User: The target is a putative SapC family protein from Streptomyces, and the binder is a 66-residue minibinder.

Target: MTLPRTERHGAAQQLATLLGVEFPEAAVTYPIVFSQGPRGLTPCALLGLERGRNQYVTQNGEWRPHAYLPASVRAYPFFPVVEDDGEVRVHIDADYDGWSTVEGERLFEEDGSLTPLLTERVELLLECAREAMPTRDFVQELLRLDLLEQRTTTMARPGGATVGIGDIWVISEERLREIGADGSPADLLSLHLKGHLKLIHAHLVSLHNLTRLYGELFDG

Starting binder: MREKIEEVLQRFRERRPGFELLILKLYKQKSDDPDKDLFAVVLFIRHKKTGEFEVDINLIEVDKNN

The two are predicted to dock like this:
């Protein structure tokens, strides 16, 4: 198995899942949104407004220079799935075109030890495992406090077709303000102490990236 | 510690009977609890019939104070 040198595998991807710890770096580049996954709402980087098009991957299959790469993208061909009990099962994309009989056997050395390739990936996978439940806890707190509102990013393009992604959620600034004004000061303090306010603000700032995605899509 | 690792192994045998264990690795992780250590028990496994490879990661906590 060979280590990917390009991010071509993500060229058709509209969303990339994010861990909470990634928000500050991701917010510089991507709109961060919440999307329904198999285990509930999940924070994601929004990568494009058209199905099958990642606006951050060039025609050469390279991710935009200097853009932060989400951990889920960096982990390819491994992708972790968090189970209901917190166990992390890591799958390998069977369609990864770097696989071969020889390359597949190179996950382990002939003596049974891990190859450098697998060793390098394990640290990233361990970070994903450690951060999966804290990220889920953050989303559950947003739900408990009724801070999420559903949005549609769909827009009409010139010529009448619609583009975008439906069924995403974002944090309501008005509801956040109401916690401090009309709600429980203890809830606001809890968000601060858990580090959730930092994530909330990074998410809100990240939404300014939507203007660039929209302009890039329709810029001739 | 040994008991928690055995519990992970028992769950693996019960839940994944078609897989064989290739390697078990133990990685100490940073813990925010001063009274506990955090470890990742990482199972590198392969499906007996298809050869499909997977990695199962199980976080366990171990008390420092005994």
């Amino acid at each position: 198995m060979t280590l990917p040198r390009t991010e071509r595998h993500g060229a058709a991807q509209q969303l990339a899942t994010l861990l909470g710890v990634e928000f500050p770096e991701a917010a510089v580049t991507y709109p961060i949104v919440f999307s329904q996954g198999p285990r509930g709402l999940t924070p994601c980087a929004l990568l494009g407004l058209e199905r099958g098009r990642n606006q951050y991957v060039t025609q050469n299959g390279e991710w935009r220079p200097h853009a932060y790469l989400p951990a889920s993208v960096r982990a390819y061909p491994f992708f972790p799935v968090v189970e209901d009990d917190g166990e992390v099962r890591v799958h390998i994309d069977a369609d990864y075109d770097g696989w071969s009989t020889v390359e597949g056997e190179r996950l382990f050395e002939e003596d049974g030890s891990l190859t450098p390739l697998l060793t390098e990936r394990v640290e990233l996978l361990l970070e994903c495992a450690r951060e999966a439940m804290p990220t889920r806890d953050f989303v559950q707190e947003l739900l408990r406090l009724d801070l999420l509102e559903q949005r549609t990013t769909t827009m009409a393009r010139p010529g009448g077709a619609t583009v975008g992604i439906g069924d995403i959620w974002v944090i309501s600034e008005e509801r956040l303000r109401e916690i401090g004004a009309d709600g429980s000061p203890a809830d606001l303090l809890s968000l601060h102490l858990k580090g959730h306010l930092k994530l909330i603000h990074a998410h809100l700032v990240s939404l300014h990236n939507l203007t660039r995605l929209y302009g890039e899509l329709f810029d001739g | 510690m040994r008991e928690k690792i055995e519990e992970v192994l028992q769950r693996f045998r019960e839940r994944r009977p078609g897989f064989e264990l290739l390697i078990l690795k133990l990685y100490k992780q940073k813990s925010d609890d001063p009274d506990k250590d955090l470890f990742a028990v990482v199972l590198f496994i392969r499906h007996k019939k298809t050869g499909e490879f997977e990695v199962d990661i199980n976080l366990i906590e171990v008390d420092k104070n005994n």

What does the site look like?

Expert: The target offers a strand edge at V88 and V90, which pairs with the binder's third strand. Around it lie a hydrophobic surface, including F78, F108, L118, L125 and L126, and the charged D85, E87 and R89. All structures and outcomes here are computed, not measured.

User: If the first trial introduces Q29W+F44Y, should we expect the binder to improve?

Expert: No, expect a decline from the starting design, our baseline. Binder loop residue Q29 hydrogen-bonds to target R130, while F44, on the second strand, rests against target F108, L114 and L118. The variant has no reliable modelled placement, and neither change can be blamed separately.

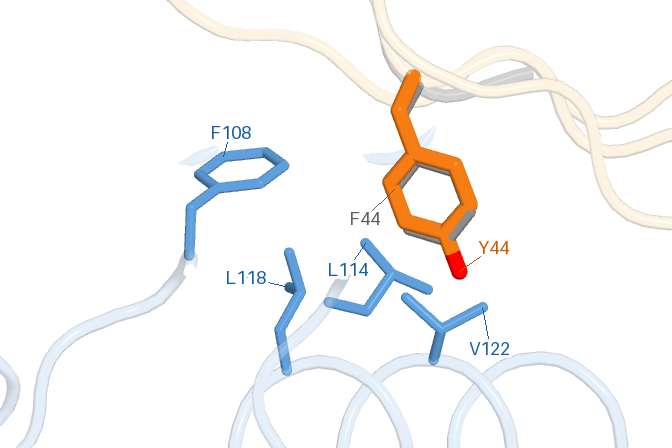
F44Y is shown by target F108, L114, L118 and V122, with the old side chain gray, the new one orange and target residues blue. Each close-up shows one of several predicted models, with close polar atoms joined by dashes; a bond that most other predictions lack is treated as absent in the text.

User: True or false: compared with the baseline, I57F changes binding very little.

Expert: False; predicted binding deteriorates. Binder I57, on the third strand, makes a backbone hydrogen bond with target V88 and nestles among V90, L125, L126 and A129. An aromatic ring may fit that space poorly, though its position is uncertain.

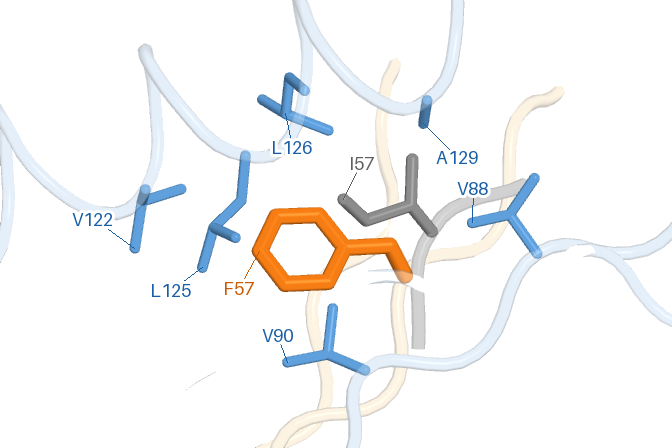
I57F is shown with target V88, V90, L125, L126 and A129.

User: Give me a call on V55Y: keep, cut, or indifferent?

Expert: Cut; predicted binding worsens. Binder V55, on the same strand, meets target V90 through both its side chain and a backbone hydrogen bond. Tyrosine is perhaps too bulky or polar here, but there is no dependable structure to confirm that.

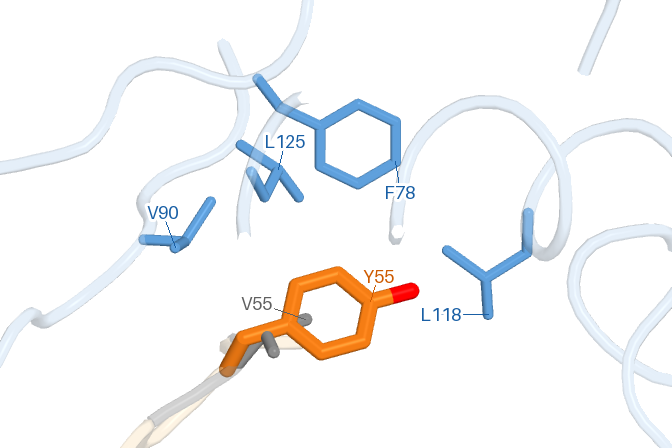
V55Y is laid onto the earlier design's pose, near target F78, V90, L118 and L125.

User: Does R15K+R16Q compromise recognition of the target?

Expert: Yes, recognition is predicted to suffer. Binder R15, in the first helix, forms salt bridges with target D85 and E87, while loop residue R16 lies against the like-charged target R89. Lysine keeps the charge but has less reach, which could matter. However, the new contacts are unresolved and the two changes are not separated.

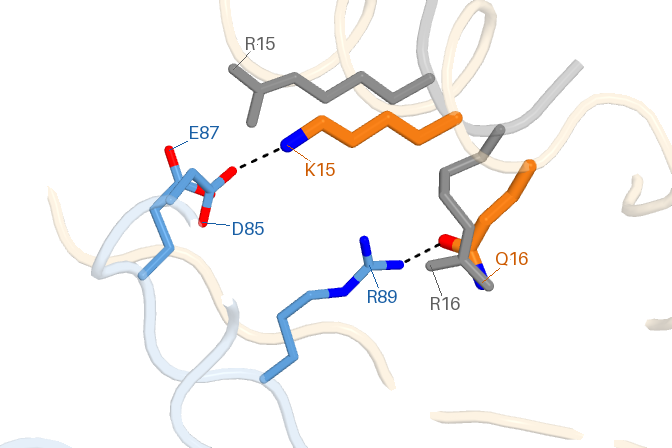
R15K+R16Q is shown with target D85, E87 and R89.

User: Should we expect V55I to improve the binder?

Expert: Yes, a large improvement is expected. Binder I55 retains valine's contacts with target V90 and also reaches F78. Elsewhere, binder E54 gains a hydrogen bond to target H91, and binder N58 leaves target E87. One extra carbon probably fills hydrophobic space while keeping the branched shape that suits a strand, which tyrosine lacks. V55I enters the baseline.

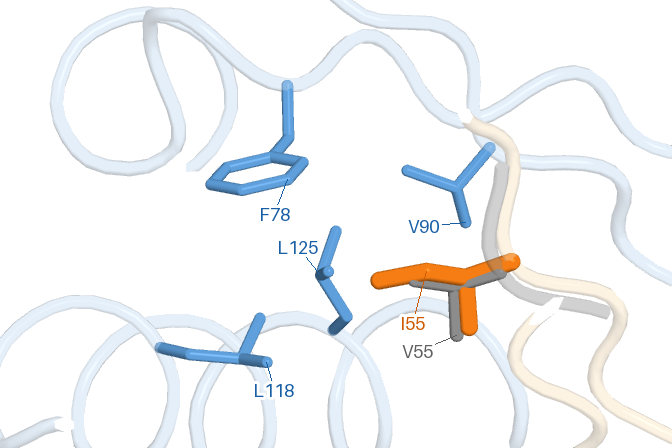
V55I is shown among target F78, V90, L118 and L125.

User: True or false: F44H makes little difference to binding.

Expert: False; modelled binding deteriorates sharply. In the baseline, binder F44 sits among target F108, L114, L118 and V122. The variant cannot be placed with confidence, but a smaller, polar ring plausibly suits those nonpolar neighbors badly.

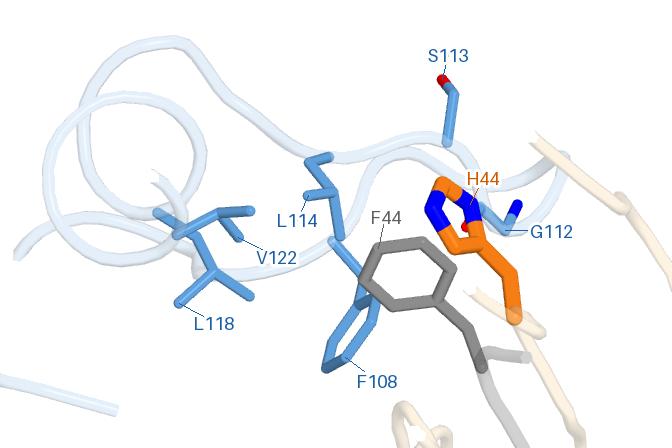
F44H is shown with target F108, L114, L118 and V122.

User: Keep, cut, or indifferent on R16S?

Expert: Keep; predicted binding improves. Binder S16 hydrogen-bonds to target R89, where arginine puts two positive charges together. Target R89 also gains contact with binder I45 and a salt bridge with binder E54, which now leans on target H91. Relief of repulsion is a likely reason. R16Q removes the charge too, but R15K may mask any benefit in that trial. The baseline becomes R16S+V55I.

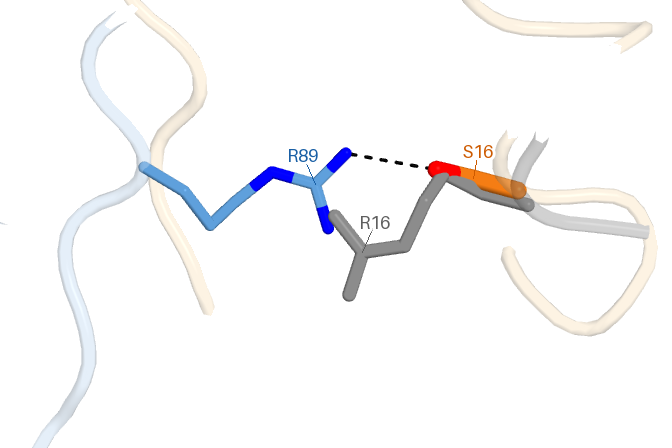
R16S is shown beside target R89.

User: Does I45Q+E54Y compromise recognition?

Expert: Yes, severely, in the prediction. Binder I45, on the second strand, touches target R89, and binder E54, on the third, has a salt bridge to R89 and a hydrogen bond to target H91. Tyrosine cannot supply that negative charge, which may contribute, but with paired changes and no trustworthy pose the cause stays open.

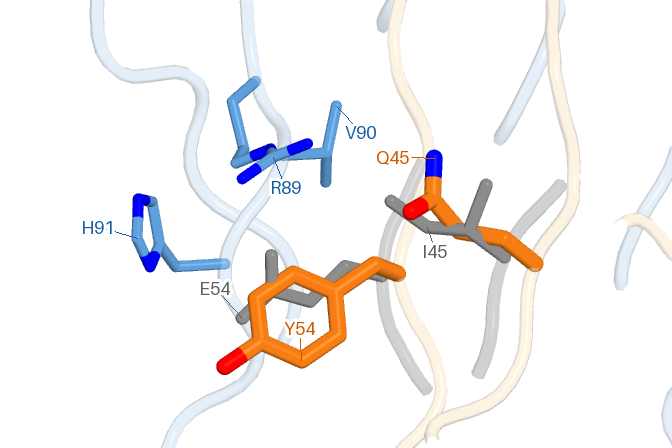
I45Q+E54Y is shown with target R89, V90 and H91.

User: If we introduce I57L+L59Q, should the binder improve?

Expert: No, expect a steep decline. Binder I57 fits against target L125, L126 and A129, while L59, further along the binder strand, contacts target R130. Leucine branches differently and glutamine adds polarity. Either could disturb the fit, and the new contacts are too uncertain to tell.

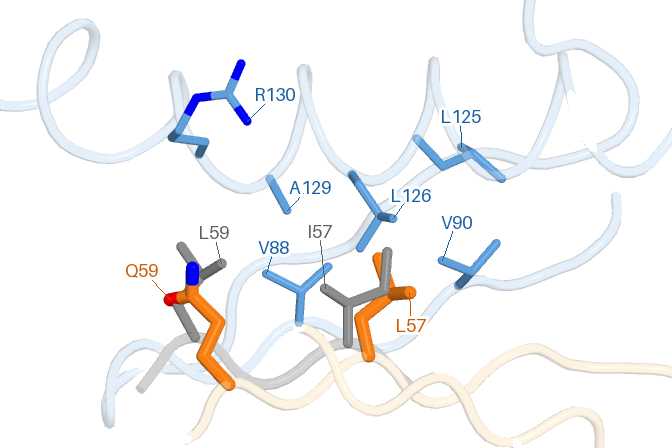
I57L+L59Q is shown with target V88, V90, L125, L126, A129 and R130.

User: True or false: F53L changes binding very little.

Expert: True, as modelled. Binder F53, on the third strand, contacts target F78, I92, L107 and F108, whereas leucine only grazes I92 and F108. Binder K25 and E54 also lose packing against target L114 and H91, respectively. These contacts apparently contribute little, and the baseline keeps F53.

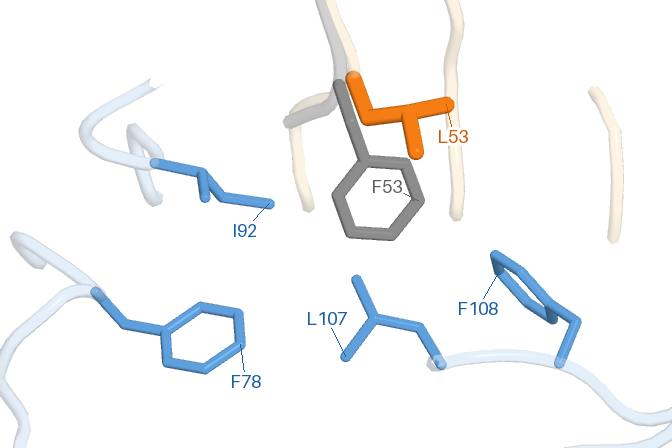
F53L is shown near target F78, I92, L107 and F108.

User: What is your call on R15V: keep, cut, or indifferent?

Expert: Cut; predicted binding worsens. The salt bridges from binder R15 to target D85 and E87 vanish, and valine makes no lasting contact. Binder E54 also loses its packing on target H91. Binder R11 picks up a salt bridge to target D85, seemingly too little to compensate.

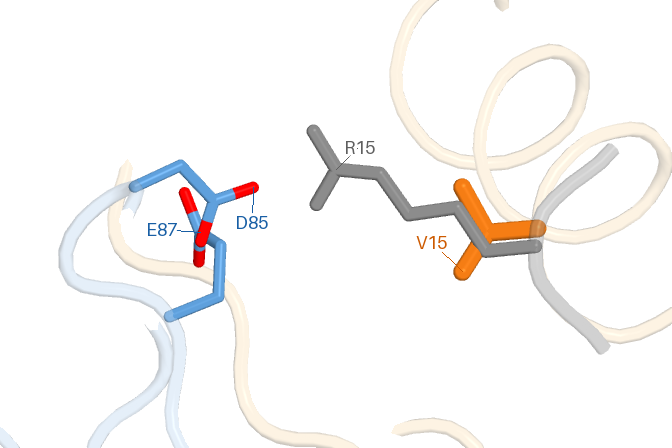
R15V is shown with target D85 and E87.

User: Does R15I compromise recognition?

Expert: Yes, predicted recognition falls greatly. Isoleucine likewise fails to engage the target's acidic pair, and the same E54 packing is lost. Binder R11 bridges to both D85 and E87, and binder N58 touches E87, without rescuing it. This suggests position 15 itself needs a long, positive side chain. The contacts don't explain why isoleucine fares worse than valine.

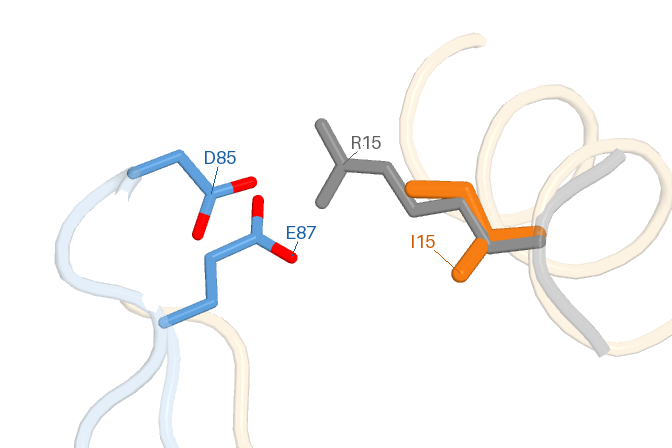
R15I is shown beside target D85 and E87.

User: Should we expect an improvement from I55P?

Expert: No, expect a large decline. Binder I55 lies against target F78 and V90 and pairs with the V90 backbone. Proline has no backbone amide hydrogen to donate and tends to distort strands, so it probably disrupts that pairing, although no firm bound arrangement emerges.

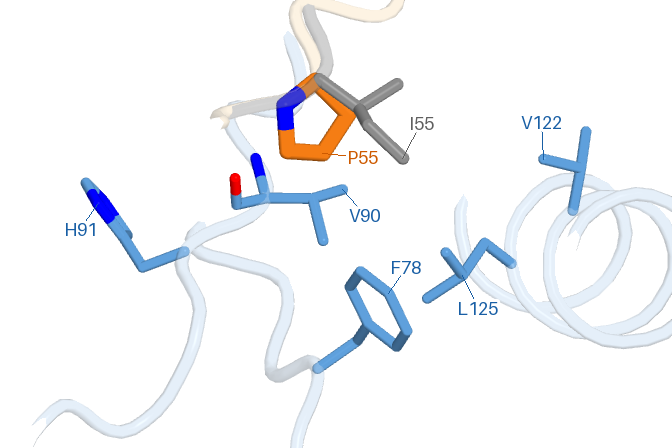
I55P is laid onto the earlier design's pose, near target F78, V90 and H91.

User: True or false: I23K+D56S leaves binding much as it is.

Expert: False; computed binding improves. On the binder's first strand, K23 touches target F108 just as isoleucine does. On the third, D56 has a salt bridge with target R89 but sits close to the negatively charged E87. Serine gives up that bridge and hydrogen-bonds to E87. Binder F44, I45 and F53 lose contact with target V122, R89 and I92, respectively. Removing repulsion may outweigh those losses, but neither change is tested alone. Both join the baseline.

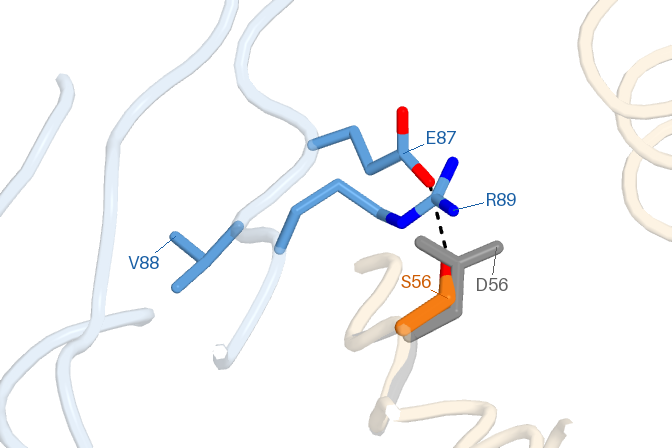
D56S is shown with target E87, V88 and R89.

User: Keep, cut, or indifferent on F53R?

Expert: Indifferent; predicted binding is flat. In this baseline, binder F53 contacts target L107, and arginine trades that for a salt bridge with target E105. Together with F53L, this suggests a tolerant position. F53 stays.

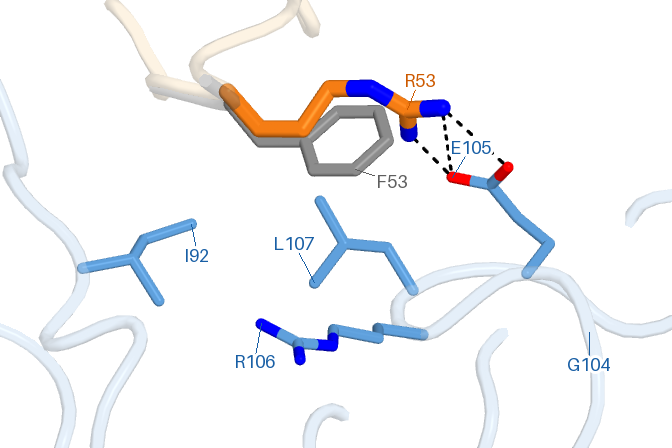
F53R is shown near target I92, E105, R106 and L107.

User: Which design comes out best overall?

Expert: The one carrying R16S+I23K+V55I+D56S, which has a confidently modelled interface and is predicted to bind far better than the start.

Final binder: MREKIEEVLQRFRERSPGFELLKLKLYKQKSDDPDKDLFAVVLFIRHKKTGEFEISINLIEVDKNN

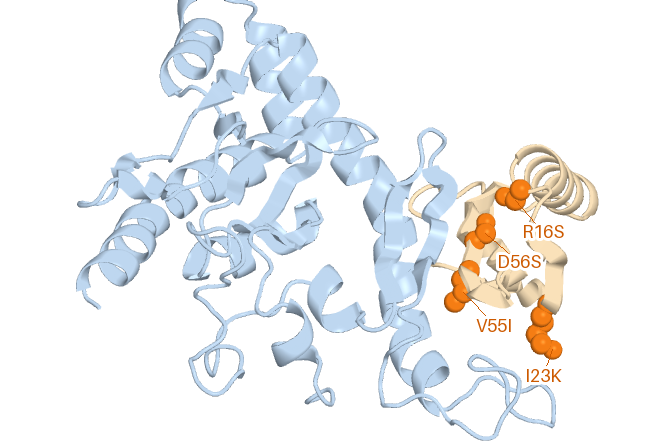
The whole final complex is shown with the target pale blue, the binder pale orange and the side chains that differ from the start as orange spheres.

User: So what does this target want from a binder?

Expert: The predictions favor a strand paired with target V88 and V90, with isoleucine at binder positions 55 and 57, and phenylalanine at 44 against the hydrophobic patch around target F108. Binder L22, Y27 and Q29 extend the interface, though none is tested alone.

They also favor matching the target's charged face: binder R15 toward target D85, serine at 16 beside target R89 and, on the weaker evidence of paired changes, glutamate at 54 and serine at 56. Position 53 accepts leucine or arginine without gain. They argue against proline or tyrosine at 55, phenylalanine at 57, histidine at 44, branched hydrophobic residues at 15, and arginine at 16, where it faces a like charge.